The target is the bacterial large ribosomal subunit protein uL24.

Target sequence: MSIENSFKTRLRKGDEVIVLTGKNKGTTGKIEKIHTKTHKVTVNGVNLVKKHQKPNVAHPDGGIIDMPMPLHISNVAYLDPKSKKQSKIAYKISENGKDRIAKKSGERIGDN

Starting nanobody, numbered sequentially along the chain: QVQLQESGGGLVQAGGSLRLSCAASGTFFILIIMGWYRQAPGKEREFVATITNGGNPYYADSVKGRFTISRDNAKNTVYLQMNSLKPEDTAVYYCAVGVLLPYDPGELHDYWGQGTQVTVSS

All structures and binding effects described here were computed, and none is an experimental measurement.

## Round 1: G54A + N56L + L100V

In the binder's CDR2, the Gly54 backbone hydrogen-bonded to target Thr28, while Asn56 bonded to target Glu16 and lay against target Lys30. CDR3's Leu100 touched target Lys25. Predicted affinity was far lower after the substitutions, and no reliable binding mode emerged. Leucine's side chain cannot hydrogen-bond to Glu16, which may have contributed.

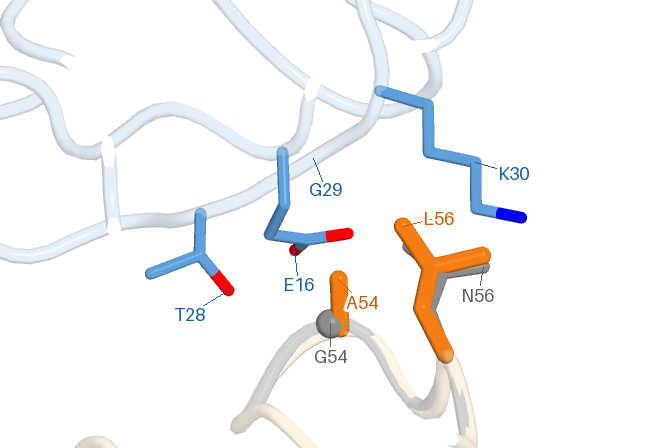
N56L and G54A overlaid on the earlier pose near target Glu16, Thr28 and Lys30, with old side chains gray, new ones orange and target residues blue. In every panel, a dashed line is a polar contact in that particular model; the description keeps to bonds found in a majority of the models.

## Round 2: T50L + A96W

Thr50 in CDR2 hydrogen-bonded to the backbone of target Pro81, and Ala96 in CDR3 sat against target Lys84. The modelled interaction became much weaker, leaving the nanobody's placement uncertain. Leucine lacks the hydroxyl, and tryptophan may have been too large for alanine's space.

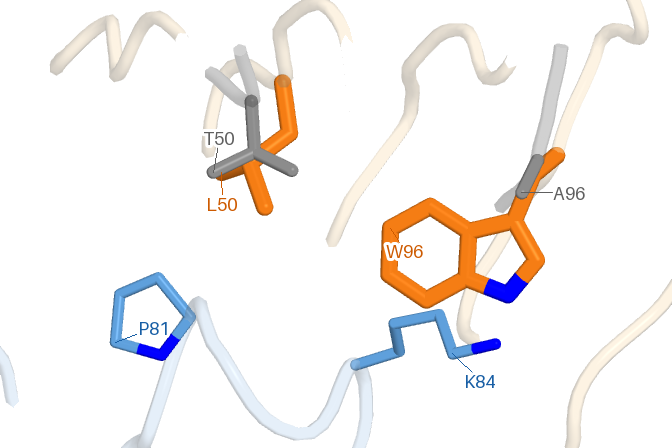
T50L and A96W beside target Pro81 and Lys84.

## Round 3: T50V + N56Y + E107R

Binder Thr50 and Asn56 bonded to target Pro81 and Glu16, respectively, while Glu107 in CDR3 only grazed target Gln86 and Lys104. This combination was expected to reduce affinity sharply and gave no dependable complex. Valine keeps threonine's shape without its hydroxyl, so polarity may matter there, although either accompanying substitution could be responsible.

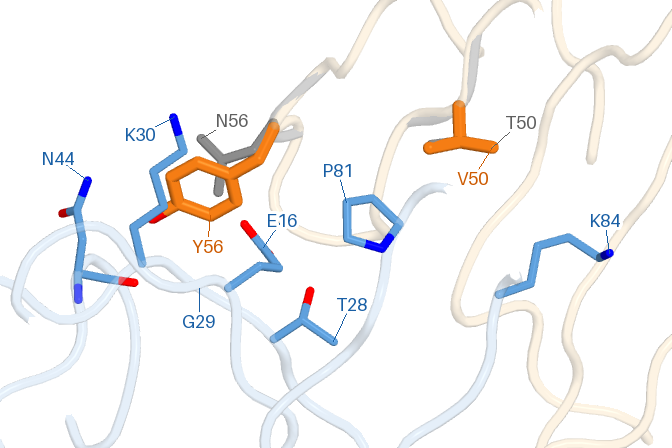
N56Y and T50V overlaid on the earlier pose near target Glu16, Lys30 and Pro81.

## Round 4: G98S + P105R

Both CDR3 residues made only faint contact, Gly98 with target Lys84 and Pro105 with target Leu20 and Lys25. Predicted affinity rose, and this variant became the baseline.

Ser98 rested against Lys84 and hydrogen-bonded to its backbone, whereas Arg105 merely brushed Lys25. Binder Ile33 shifted from target Pro81 to Leu79 and binder Leu108 reached target Ile18, though some CDR2 contacts loosened. A small hydroxyl finding a backbone partner is a plausible explanation, but serine was not tested alone.

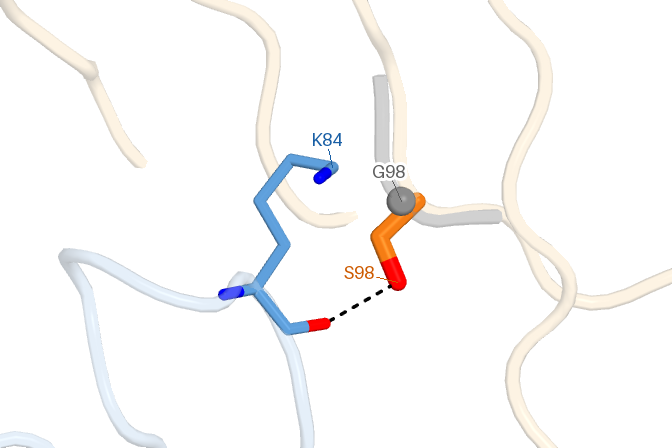
G98S beside target Lys84.

## Round 5: I30K

Ile30 in CDR1 lay against target Gly26. With lysine there, the modelled interaction got stronger, and the substitution was carried forward.

Binder Lys30 kept that contact and added a hydrogen bond to the backbone of target Lys25, although binder Thr52 lost its bond to target Glu16. As the only substitution, it accounts for the gain, probably because a flexible polar side chain suits exposed backbone better than isoleucine does.

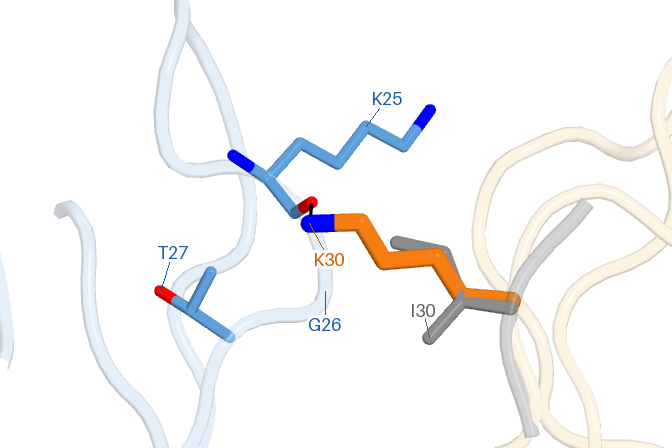
I30K beside target Lys25, Gly26 and Thr27.

## Round 6: T52R + G54N + Y58A

In CDR2, Thr52 touched target Glu16, Gly54 bonded through its backbone to target Thr28, and Tyr58 bonded to Glu16 while covering target Pro81. Predicted affinity fell steeply, and no trustworthy pose remained. Arginine could in principle pair with Glu16, but it may have crowded the site just as alanine removed both the tyrosine ring and its hydroxyl.

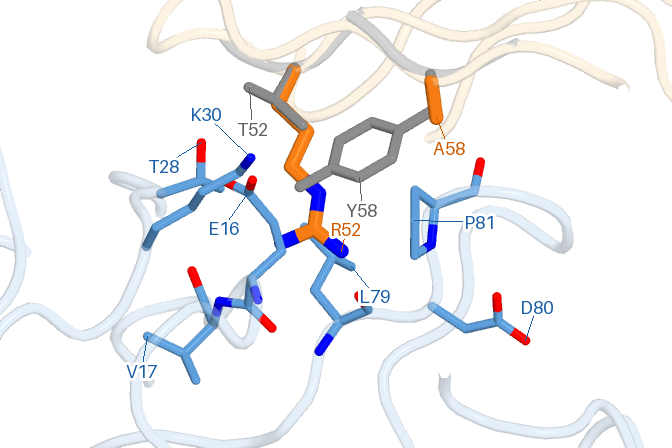
Y58A and T52R overlaid on the earlier pose near target Glu16, Thr28 and Pro81.

## Round 7: G106N + L108E + H109T

In CDR3, Gly106 now only skimmed target Lys25 and Gln86, Leu108 leaned on target Lys85, and His109 had no consistent partner. Together the substitutions were expected to enhance affinity, and all joined the baseline.

Asn106 hydrogen-bonded to Lys25. Glu108 bonded through its backbone to Lys85 and engaged both the backbone and side chain of Gln86, while Thr109 hardly touched the target. Binder Arg105 gained a backbone bond to Lys25 and Thr52 regained its bond to target Glu16, but binder Lys30 lost its hydrogen bond. Polar groups probably suited this lysine-rich surface, though the credit cannot be divided.

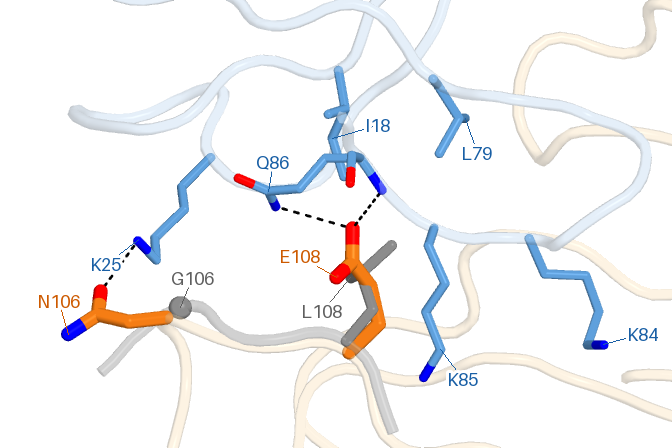
L108E and G106N near target Lys25, Lys85 and Gln86.

## Round 8: I33D + N53F + S98V

Ile33 in CDR1 contacted target Leu79 and Lys84, Asn53 in CDR2 hydrogen-bonded to target Gly26 and Thr28, and binder Ser98 bonded to the Lys84 backbone. The modelled interaction weakened greatly, with no credible docking arrangement. The substitutions put charge beside a leucine and nonpolar groups where hydrogen bonds had been, and any of these mismatches could have mattered.

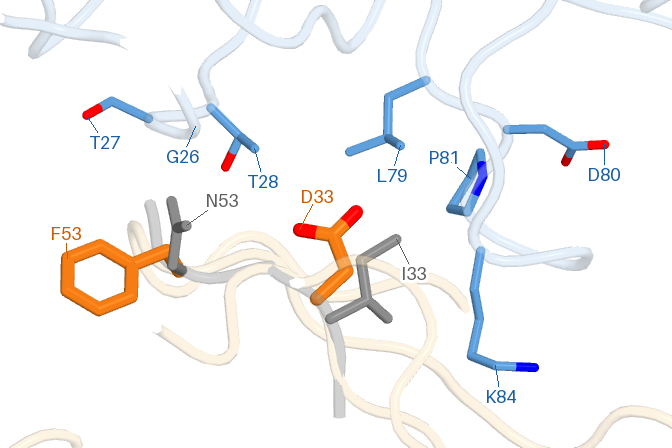
I33D and N53F overlaid on the earlier pose near target Gly26, Thr28, Leu79 and Lys84.

## Round 9: S98Y + N106L

Binder Ser98 and Asn106 hydrogen-bonded to the target's Lys84 backbone and Lys25, respectively. Replacing them left predicted affinity much lower.

Tyr98 settled against target Leu79 and Lys84, Leu106 met target Ile18, Leu20 and Lys25, and binder Glu108 gained a salt bridge to target Lys104. However, both original hydrogen bonds disappeared, as did binder Ile32's contact with Leu79. The added nonpolar surface apparently could not repay those losses.

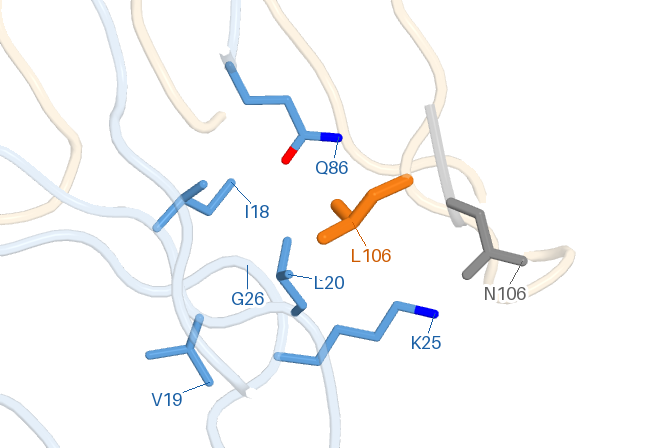
N106L near target Ile18, Leu20 and Lys25.

## Round 10: I32N + V97Y + D110E

Ile32 in CDR1 covered target Ile18, Gly26 and Leu79. In CDR3, Val97 grazed target Lys84, and Asp110 formed salt bridges with Lys84 and Lys85. A large reduction in affinity was predicted.

Asn32 retained only Ile18, Tyr97 remained marginal, and Glu110 paired with Lys84 alone. Binder Glu108 also lost its backbone bond to Lys85. Asparagine probably covered the hydrophobic patch poorly, and the longer acid may have been misplaced for bridging the lysines.

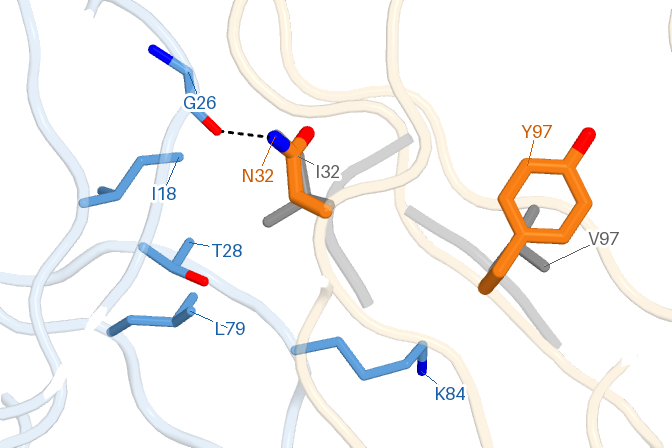
I32N and V97Y near target Ile18, Gly26, Leu79 and Lys84.

## Round 11: V97I + L100E + D110E

Binder Val97 and Leu100 lay at the fringes of target Lys84 and Gly26, respectively, while Asp110 bridged target Lys84 and Lys85. The modelled interaction was far weaker, and the complex could not be placed with confidence. D110E recurring in a poor variant suggests that length matters as well as charge, without proving it.

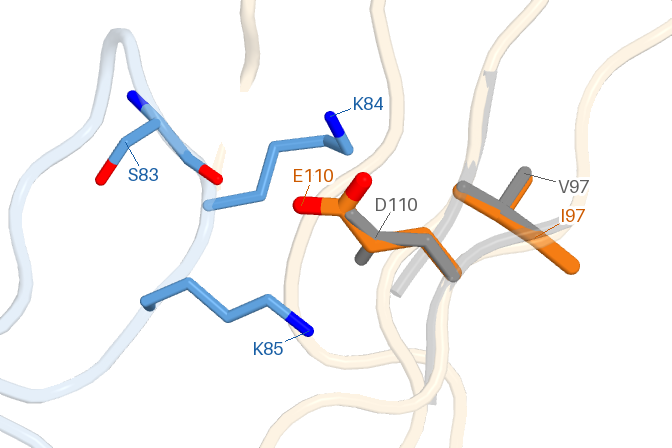
D110E and V97I overlaid on the earlier pose near target Ser83, Lys84 and Lys85.

## Round 12: R105P + N106D + E108L

Binder Arg105 and Asn106 engaged target Lys25, and Glu108 bonded to target Lys85 and Gln86. Predicted affinity dropped.

Pro105 kept the backbone bond to Lys25, showing that it did not require arginine. Asp106 traded Lys25 for a backbone bond to Gln86, and Leu108 simply rested on Lys85. Framework Tyr37 also lost a bond to target Lys84. The thinner polar network is a likely cause.

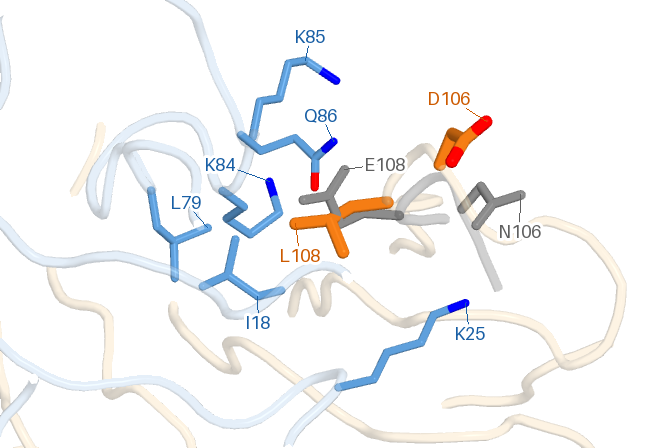
E108L and N106D near target Lys25, Lys85 and Gln86.

## Round 13: K30P + T109A

Binder Lys30 sat against target Gly26, and Thr109 lightly touched target Lys85. The pair was expected to reduce affinity.

Pro30 still met Gly26, while Ala109 had no lasting contact. Binder Phe29's contact and Arg105's backbone bond with target Lys25 both vanished, as did Thr52's bond to target Glu16. Proline may have constrained CDR1 and disturbed its neighbours, but the local contacts explain little.

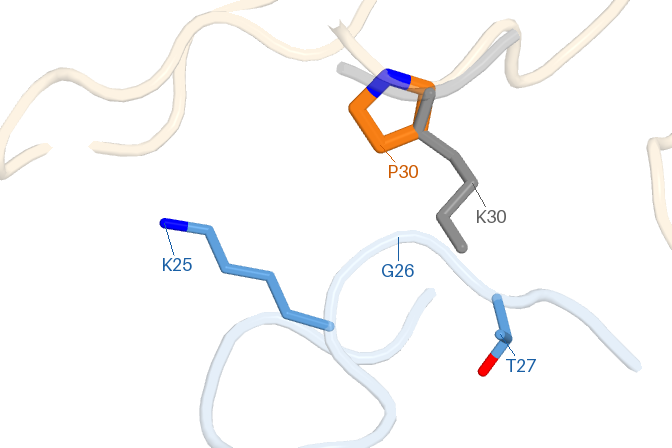
K30P beside target Lys25, Gly26 and Thr27.

## Round 14: R105D + N106Q

Binder Arg105 and Asn106 both hydrogen-bonded to target Lys25, the arginine through its backbone. Here the modelled interaction got much weaker.

Asp105 and Gln106 scarcely reached Lys25, and binder Phe29 lost it too. The bonds from binder Tyr37 to target Lys84 and from Glu108 to the target Gln86 side chain also broke. An acid near a lysine was not enough, perhaps because the loop's geometry mattered more than its charge.

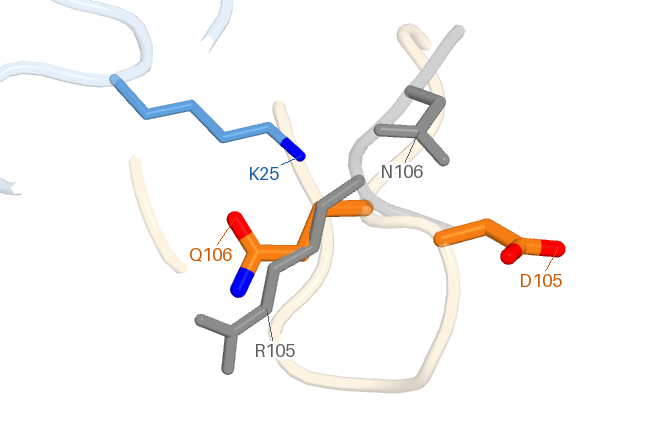
R105D and N106Q beside target Lys25.

## Round 15: F29Y + E107R + E108L

Phe29 in CDR1 rested on target Lys25, binder Glu107 had no steady partner, and Glu108 bonded to target Lys85 and Gln86. Predicted affinity was lower than the baseline's.

Tyr29 made only glancing contact, Arg107 found no partner, and Leu108 touched Lys85 without hydrogen bonding. Those same bonds were lost in round 12, which supports a role for glutamate, although E108L was never isolated.

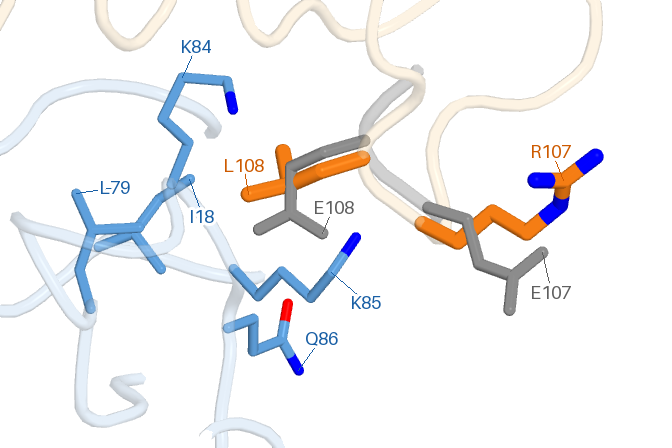
E108L and E107R near target Lys84, Lys85 and Gln86.

## Round 16: I32Y + Y58F + D110L

Binder Ile32 occupied the target's Ile18 and Leu79 patch, Tyr58 bonded to target Glu16, and Asp110 paired with target Lys84 and Lys85. These substitutions were expected to reduce affinity severely, and no convincing pose was found. Losing the hydroxyl and the charge could explain this, as could extra bulk at position 32.

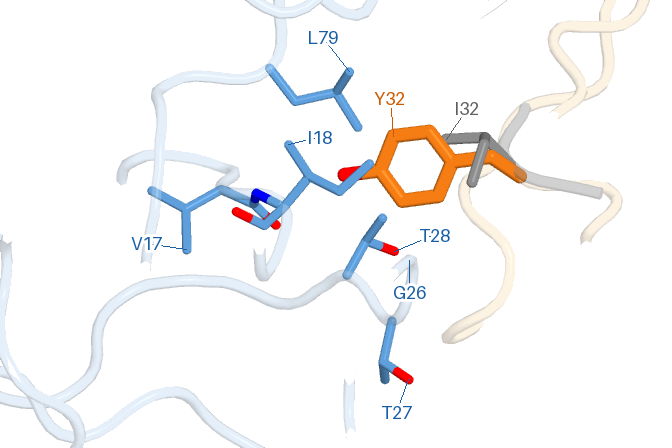
I32Y overlaid on the earlier pose near target Ile18, Gly26 and Leu79.

## Round 17: I33L + N53D + S98K

Binder Ile33 touched target Leu79 and Lys84, Asn53 bonded to target Gly26 and Thr28, and Ser98 bonded to the Lys84 backbone. Predicted affinity was far lower, with the binding mode unresolved. Aspartate lacks asparagine's side-chain hydrogen-bond donor, and lysine at 98 may have been repelled by Lys84.

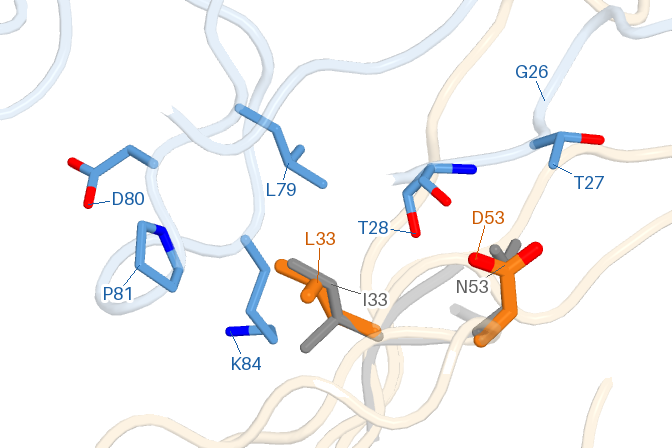
I33L and N53D overlaid on the earlier pose near target Gly26, Thr28, Leu79 and Lys84.

## What the target wants

The best design was the round 7 baseline, carrying I30K + G98S + P105R + G106N + L108E + H109T. Its interface was modelled with confidence, and its predicted affinity was far higher than at the start.

Final sequence: QVQLQESGGGLVQAGGSLRLSCAASGTFFKLIIMGWYRQAPGKEREFVATITNGGNPYYADSVKGRFTISRDNAKNTVYLQMNSLKPEDTAVYYCAVSVLLPYDRNEETDYWGQGTQVTVSS

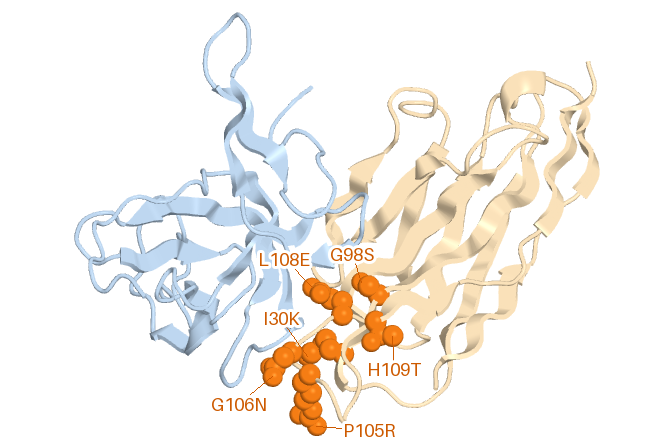
The final complex, with the target pale blue, the binder pale orange and side chains that differ from the start as orange spheres.

The predictions favored keeping CDR2's polar framework intact: Thr52, Asn56 and Tyr58 at target Glu16, Asn53 and Gly54 at target Thr28, and Thr50 at the target Pro81 backbone. Binder Ile32 and Ile33 supplied aliphatic cover around target Ile18 and Leu79, while Tyr37 and Phe47 met the target loop around Lys82.

Along target Lys84 to Gln86, the favored binder side chains were a small hydroxyl at 98, glutamate at 108 and the shorter aspartate at 110. Around target Lys25 and Gly26, they were phenylalanine at 29, lysine at 30, arginine at 105 and asparagine at 106.

The predictions argued against trading hydrogen bonds for hydrophobic bulk, making positions 32 and 33 polar, or assuming that any acid would suit a nearby lysine. Only I30K was tested alone, so the other preferences remain inferences from combined substitutions.